# Side-chain swaps in a minibinder against a DUF4262 protein

The target was a DUF4262 domain-containing protein from Actinomycetota: MCWKCDHPDSTVEEWLDAIRETVDKRGWAVQYVEDERTPYAYTVGLHEHGLPELLVTGLAPQPTALLLNNLAAYLMEGGKPIPGELIATPDGPPLEVVQVEHPDAHMNVAVAFYGPDLRALQLVWADERGHQPWCPEFSGGRVRQPVLGLRAERPPLPSRDGRHRRR

The starting design was an 89-residue minibinder: NKFKFKNRKEYSEEQKKVLREMFKLFDRQNKELNEVKKKYGKDSKELKELKKKFEKEIAEFEKKHKEVFDENQALKALFQDLHKVFIRQ

Folding the sequences together gives this model.
Amino acid sequence: MCWKCDHPDSTVEEWLDAIRETVDKRGWAVQYVEDERTPYAYTVGLHEHGLPELLVTGLAPQPTALLLNNLAAYLMEGGKPIPGELIATPDGPPLEVVQVEHPDAHMNVAVAFYGPDLRALQLVWADERGHQPWCPEFSGGRVRQPVLGLRAERPPLPSRDGRHRRR
Amino acid sequence: NKFKFKNRKEYSEEQKKVLREMFKLFDRQNKELNEVKKKYGKDSKELKELKKKFEKEIAEFEKKHKEVFDENQALKALFQDLHKVFIRQ
């Protein structure tokens, strides 16, 4: 989805104000970055609720938006994913959470809104066969998924029941 | 104006000035690109040549404000995103 494409005569300020309005009405906006060799997208707005921003690399725009919106809603409802956690998604790929190491290098609108020290988590998706990007078989080599941080060791979760237990 | 880069406590007065000037640059360039596109068409030599001229202006702006962009990487990255969104299409 390209707001600017639908508003070719808009000013920069109007474009940024549209992002601000989406954050105000919905709780977050999704910023898609297509000029990279591998496309990616990230949220803007979760920081205002004390939450990390979310990032996805290597997916087409529609599945990217679906994944980001579903996980942003999960966080807004009280979800607390941590680095290394494995998340099962009912209608999407399984995920591993990775802390983004340098949000200021990748998430420019979010950083412009909230400063360079914002927290961000990458949702690292597995392909249709269950391969993660660090597996040589990932996507048969056809798609790259850059991982913008170091994998955590699978952290021990507290003994209480949670929706995102490791498997 | 709801979006307030220039009112954020983290930005220096010089950084706020650069922010305003980059908005003026891209707003002018976007308007001129749209006018040329309307008059000559999206595949015209005139549009291609105007985009080349604007790429030079963008590079000169970045060079002129290199110290500000080195100091504030978020501002540099916003500049790069505006370049993509408003000019490259």

The site combined two largely hydrophobic helical patches on the target, one with V12, W15 and L16, the other with V111, A112 and F113. The binder covered them with its N-terminal loop and helices 1 and 3, while polar side chains on helix 1 hydrogen-bonded to the target's stretch from P8 to V12. All structures and binding outcomes here were predicted by computer, and none was measured.

Mutant 1. F23->I and D27->E in helix 1 came with R88->Y in helix 3. F23 had rested on target V12 and L16, D27 had touched target T11 and hydrogen-bonded to the V12 backbone, and R88 had no regular partner. Predicted affinity fell sharply. The mutant could not be placed reliably on the target, leaving no contacts to show which swap mattered.

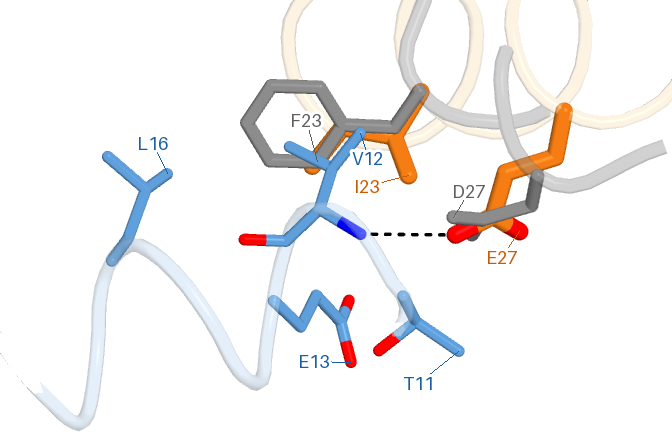
Binder swaps F23->I and D27->E, with old side chains in gray and new ones in orange, beside target T11, V12, E13 and L16 in blue. Dashes in these pictures mark polar contacts in a single prediction; some don't hold up in repeat predictions, and the text doesn't count them.

Mutant 2. Q80->R added a positive charge at a helix 3 position with no lasting target contact. It scored below the starting design. The arginine found no partner either, but the binder shifted, separating its A77, L82 and V85 from target N108, V12 and K4, respectively. That lost packing may have outweighed a new hydrogen bond between the binder's F86 backbone and target K4.

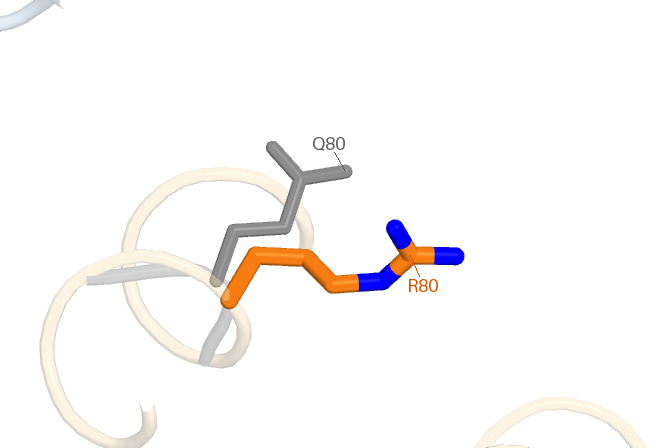
Binder swap Q80->R, with the old binder laid onto the new pose and no target residue near enough to draw.

Mutant 3. R8->Q changed a loop residue without a steady contact, while D27->S and N34->Q changed hydrogen-bonding residues in helix 1. D27 had bonded to the target's V12 backbone, and N34 to its P8 backbone and D9. This mutant scored far below the start and had no dependable binding position. Backbone hydrogen bonds demand precise reach, so a shorter serine or longer glutamine may have missed.

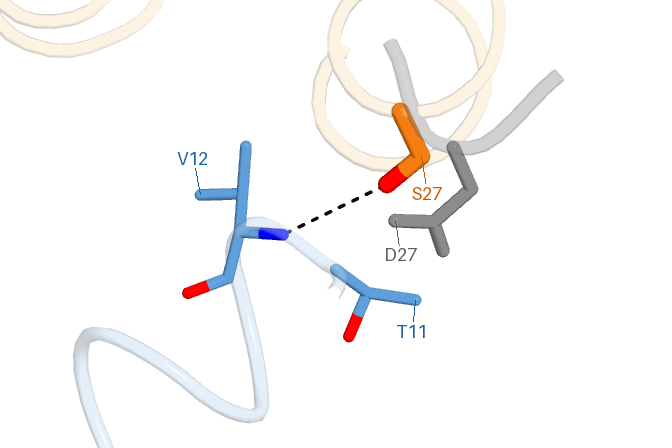
Binder swap D27->S beside target T11 and V12.

Mutant 4. F5->T, A74->I and F86->H altered three hydrophobic contacts. Loop residue F5 had lain against target A112 and F113. In helix 3, A74 had met target V111, and F86 target K4, T11, V12 and W15. Predicted affinity fell steeply, and no convincing complex emerged. Losing two phenylalanines or crowding position 74 could each have contributed.

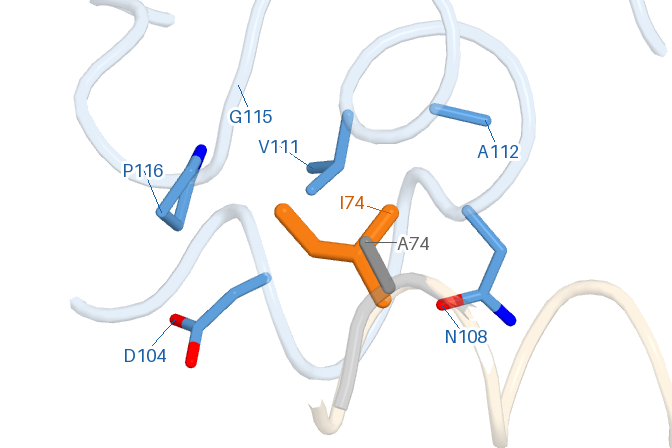
Binder swap A74->I, laid onto the earlier design's pose, among target D104, N108, V111, A112, G115 and P116.

Mutant 5. N1->V was combined with A74->M and V85->N. The terminal N1 had only grazed target E13, A74 had touched target V111, and V85, in helix 3, had leaned on target K4 and W15. The result scored far below the start. M74 reached target D104 as well as V111, but N85 kept only W15, and the binder moved and shed other contacts. Extra bulk at 74 and polarity at 85 were both plausible causes.

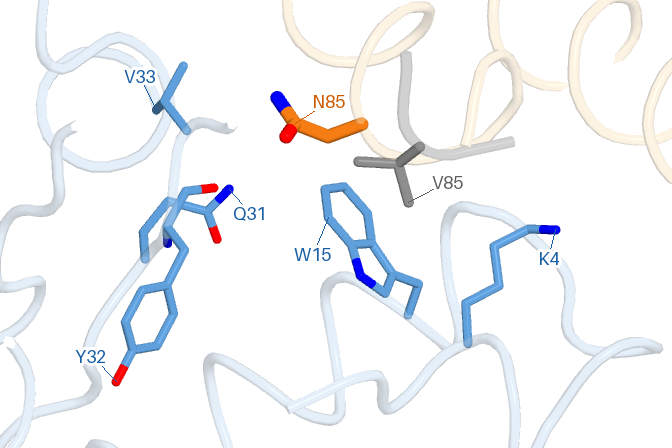
Binder swap V85->N with target K4, W15, Q31, Y32 and V33.

Mutant 6. R8->K, at the unengaged loop position, accompanied A77->F and K84->I in helix 3. A77 had sat against target N108, while K84 had touched target D35 and formed a salt bridge with E36. A large fall in predicted affinity followed. F77 met target A105 instead, and I84 merely brushed target E34. The missing charge pair or the bulky ring may have cost more than new contacts from binder K6 and D81 returned.

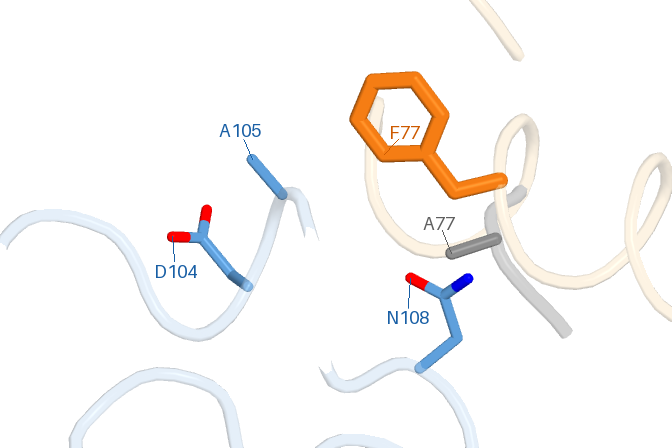
Binder swap A77->F near target D104, A105 and N108.

Mutant 7. F5->L alone replaced the loop's aromatic contact with target A112 and F113. Predicted affinity fell. Leucine held no consistent contact, although binder R8 gained a hydrogen bond to the target's A112 backbone. The smaller side chain probably could not cover this patch as the flat ring had.

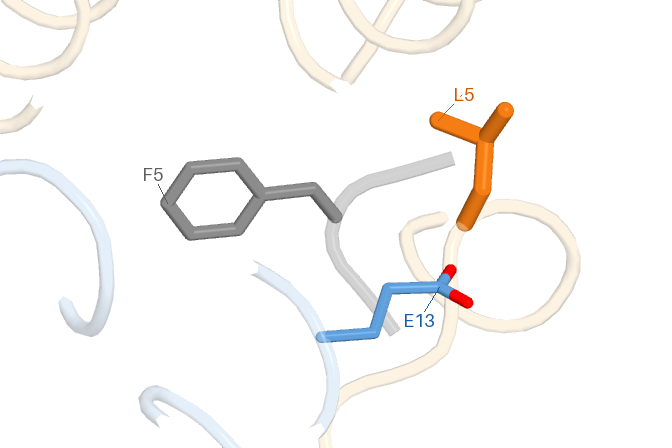
Binder swap F5->L near target E13, with the old binder laid onto the new pose.

Mutant 8. V85->Q put a longer, polar side chain where valine had touched target K4 and W15. The mutant scored below the start. Glutamine kept W15 and hydrogen-bonded to target Q31, but the binder shifted and its A77 left target N108. A compact hydrophobic group seemed to suit the spot beside the tryptophan better.

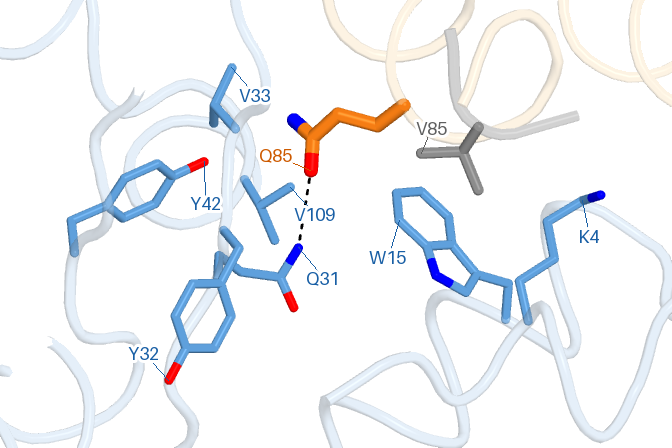
Binder swap V85->Q among target K4, W15, Q31, Y32, V33, Y42 and V109.

Mutant 9. K2->R in the loop joined L82->M and F86->Y in helix 3. K2 had skimmed target D17 and R20, while L82 and F86 had shared target V12 and W15, with F86 also on target K4 and T11. Predicted affinity was essentially unchanged, so the starting design stayed. Y86 kept the ring's contacts and added hydrogen bonds to target S10 and the backbone from S10 to V12. However, M82 lost target W15 and R2 had no partner, so gains and losses may have cancelled.

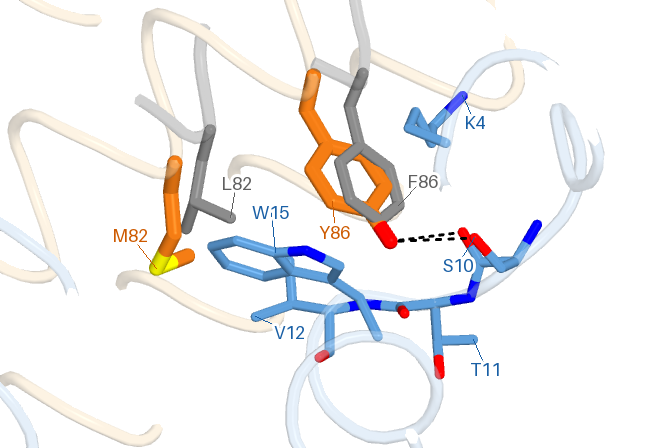
Binder swaps F86->Y and L82->M with target K4, S10, T11, V12 and W15.

Mutant 10. F86->Y by itself added a hydroxyl to the ring that had touched target K4, T11, V12 and W15. Predicted affinity rose, making this the best design so far and suggesting that the companion swaps in mutant 9 had masked a benefit. Here Y86 touched only target K4 and V12, without hydrogen bonds, so its own contacts did not explain the gain. Changes elsewhere may have helped: binder R8 bonded to the target's A112 backbone, and binder D81 and R88 reached target V109 and D35, respectively.

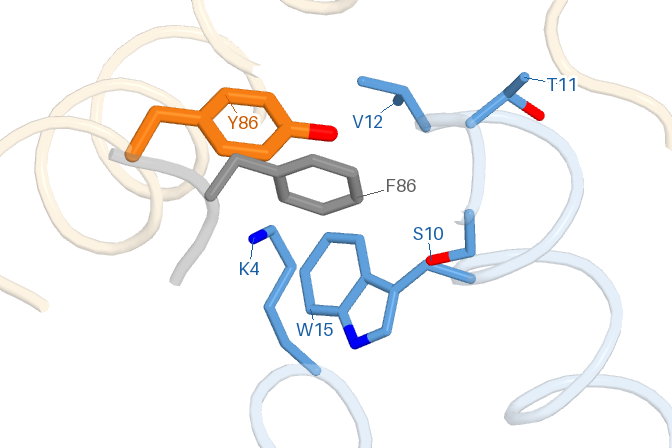
Binder swap F86->Y beside target K4, S10, T11, V12 and W15.

Mutant 11. F5->L was made with Y86 carried forward, in a design where F5 rested on target A112. It scored below the best design so far. Leucine touched target F113 instead, and the recently gained contacts of binder R8 and R88 disappeared. In both backgrounds, hydrophobicity alone appeared insufficient to replace the ring.

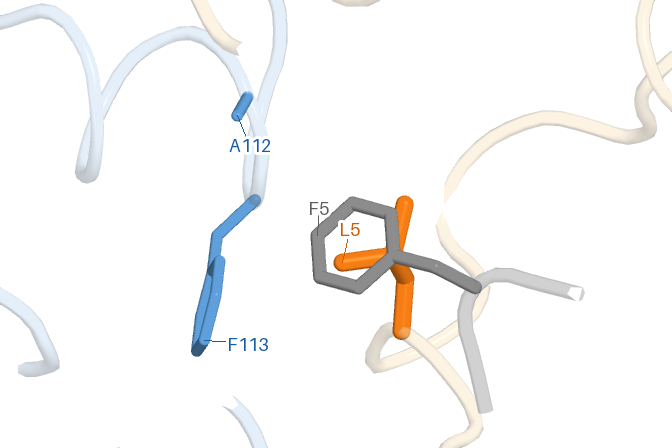
Binder swap F5->L near target A112 and F113, with the old binder laid onto the new pose.

Mutant 12. F3->W in the loop came with L78->I and K84->N in helix 3. F3 had touched target F113, L78 had spanned target L16 and A112, and K84 had paired with target E36. Predicted affinity fell a long way. Tryptophan spread across target L16, D17, R20 and F113, but I78 lost L16 and N84 lost the salt bridge. Wider loop contact apparently could not offset the helix 3 losses, though no swap was isolated.

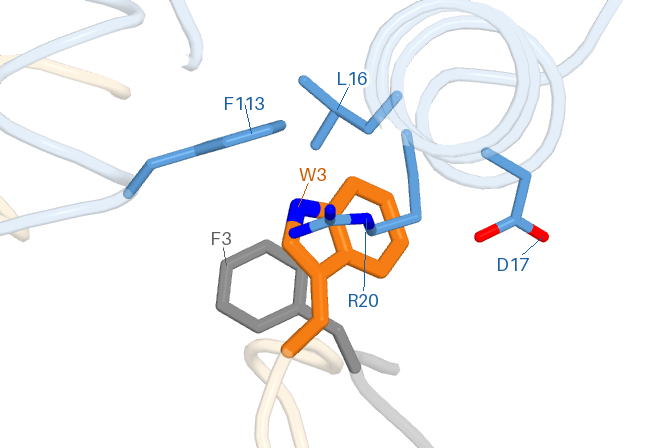
Binder swap F3->W with target L16, D17, R20 and F113.

Mutant 13. F5->R and A74->I changed two residues resting on target A112, and D27->E lengthened the side chain bonded to the target's V12 backbone. The mutant scored far below the best design so far, and its placement was uncertain. A charge on a hydrophobic patch, crowding at 74 or a misplaced carboxylate could each have been responsible.

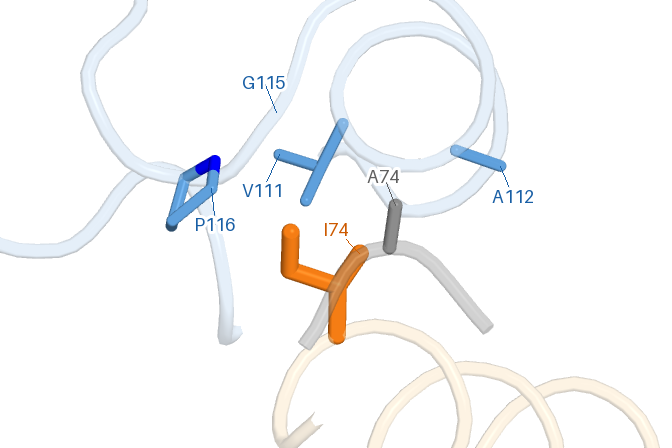
Binder swap A74->I near target V111, A112, G115 and P116.

Mutant 14. Q73->R altered a helix 3 residue lying against target P116. It scored about level with the best design so far and was not kept. Arginine retained P116 and formed a salt bridge with target D104, while binder D81 lost target V109. Charge pairs at an interface's edge often earn little because water competes for them, which may have applied here.

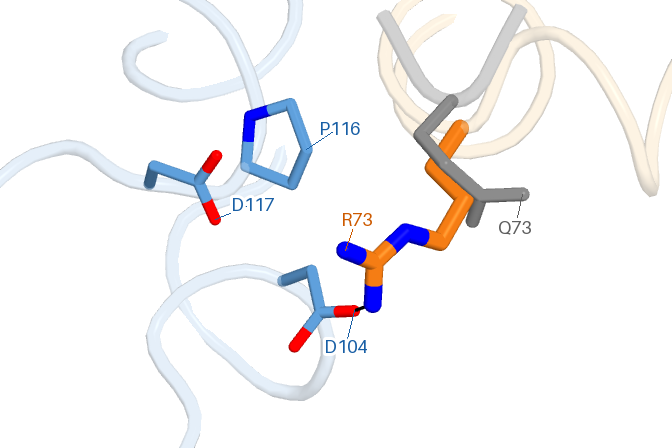
Binder swap Q73->R with target D104, P116 and D117.

Mutant 15. V85->Q, now next to Y86, again replaced the valine on target K4 and W15. Predicted affinity fell sharply. Glutamine again bonded to target Q31, and the binder moved, pulling its Q73, A74 and A77 away from target P116, A112 and N108. Accommodating glutamine seemed to unseat the other end of helix 3.

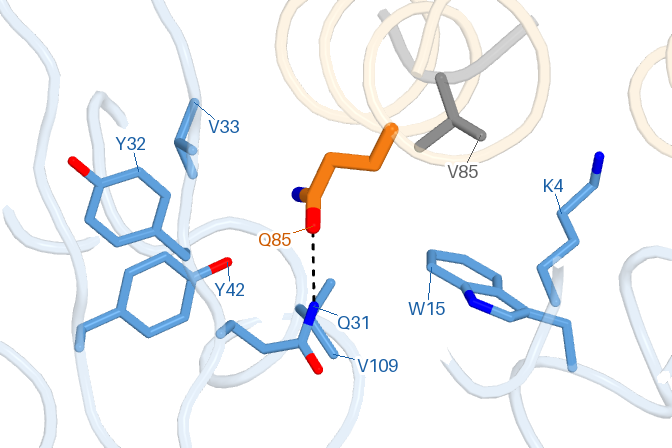
Binder swap V85->Q beside target K4, W15, Q31, Y32, V33, Y42 and V109.

Mutant 16. K4->H, F23->I and D81->A changed the binder's loop, helix 1 and helix 3. Binder K4 had scarcely reached target D17, F23 had covered target V12, E13 and L16, and D81 had touched target N108 and V109. This mutant scored above the best design so far, and all three swaps were kept. H4 lay against target L16 and D17 and hydrogen-bonded to D17, while I23 retained target V12 and E13, and A81 target N108. Binder Y86 also bonded to target S10. The new loop contact may have helped, as might removing a charge beside target V109, but the credit could not be divided.

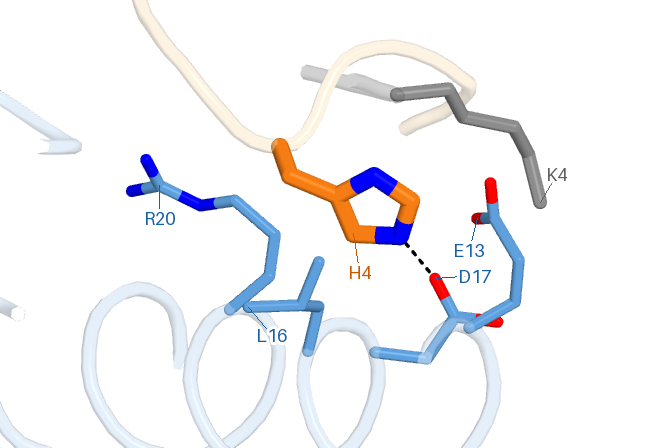
Binder swap K4->H with target E13, L16, D17 and R20.

The best design overall was mutant 16, carrying K4->H, F23->I, D81->A and F86->Y. It scored far above the start, and its interface was predicted with confidence.

Its sequence was: NKFHFKNRKEYSEEQKKVLREMIKLFDRQNKELNEVKKKYGKDSKELKELKKKFEKEIAEFEKKHKEVFDENQALKALFQALHKVYIRQ

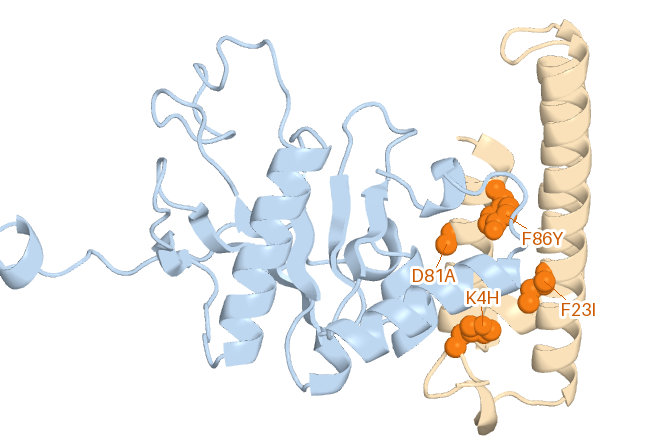
The final complex, with the target in pale blue, the binder in pale orange and the side chains that differ from the start as orange spheres.

The predictions favored a binder that covered target V12, W15, L16 and A112 with well-fitted hydrophobic groups: phenylalanine at 5, leucines at 78 and 82, and a compact valine at 85. Position 23 accommodated isoleucine in the final combination. Tyrosine at 86 was the only swap that raised predicted affinity alone, and in the final model it combined ring packing with hydrogen bonds to target S10 and T11.

Around that core, the predictions favored keeping binder D27, N30 and N34 for hydrogen bonds to the target's backbone, and small alanines at 74 and 77, though N30 was never varied and the others changed only in combinations. Binder H4 facing target D17 and A81 facing target N108 were favored as a set with I23.

The clearest things to avoid were leucine at 5, a polar side chain at 85 and arginine at 80. Every mutant that replaced binder D27 or K84, or enlarged A74 or A77, also scored far lower, always with other swaps present. An added hydrogen bond did not raise predicted affinity when it came with a shift that loosened helix 3.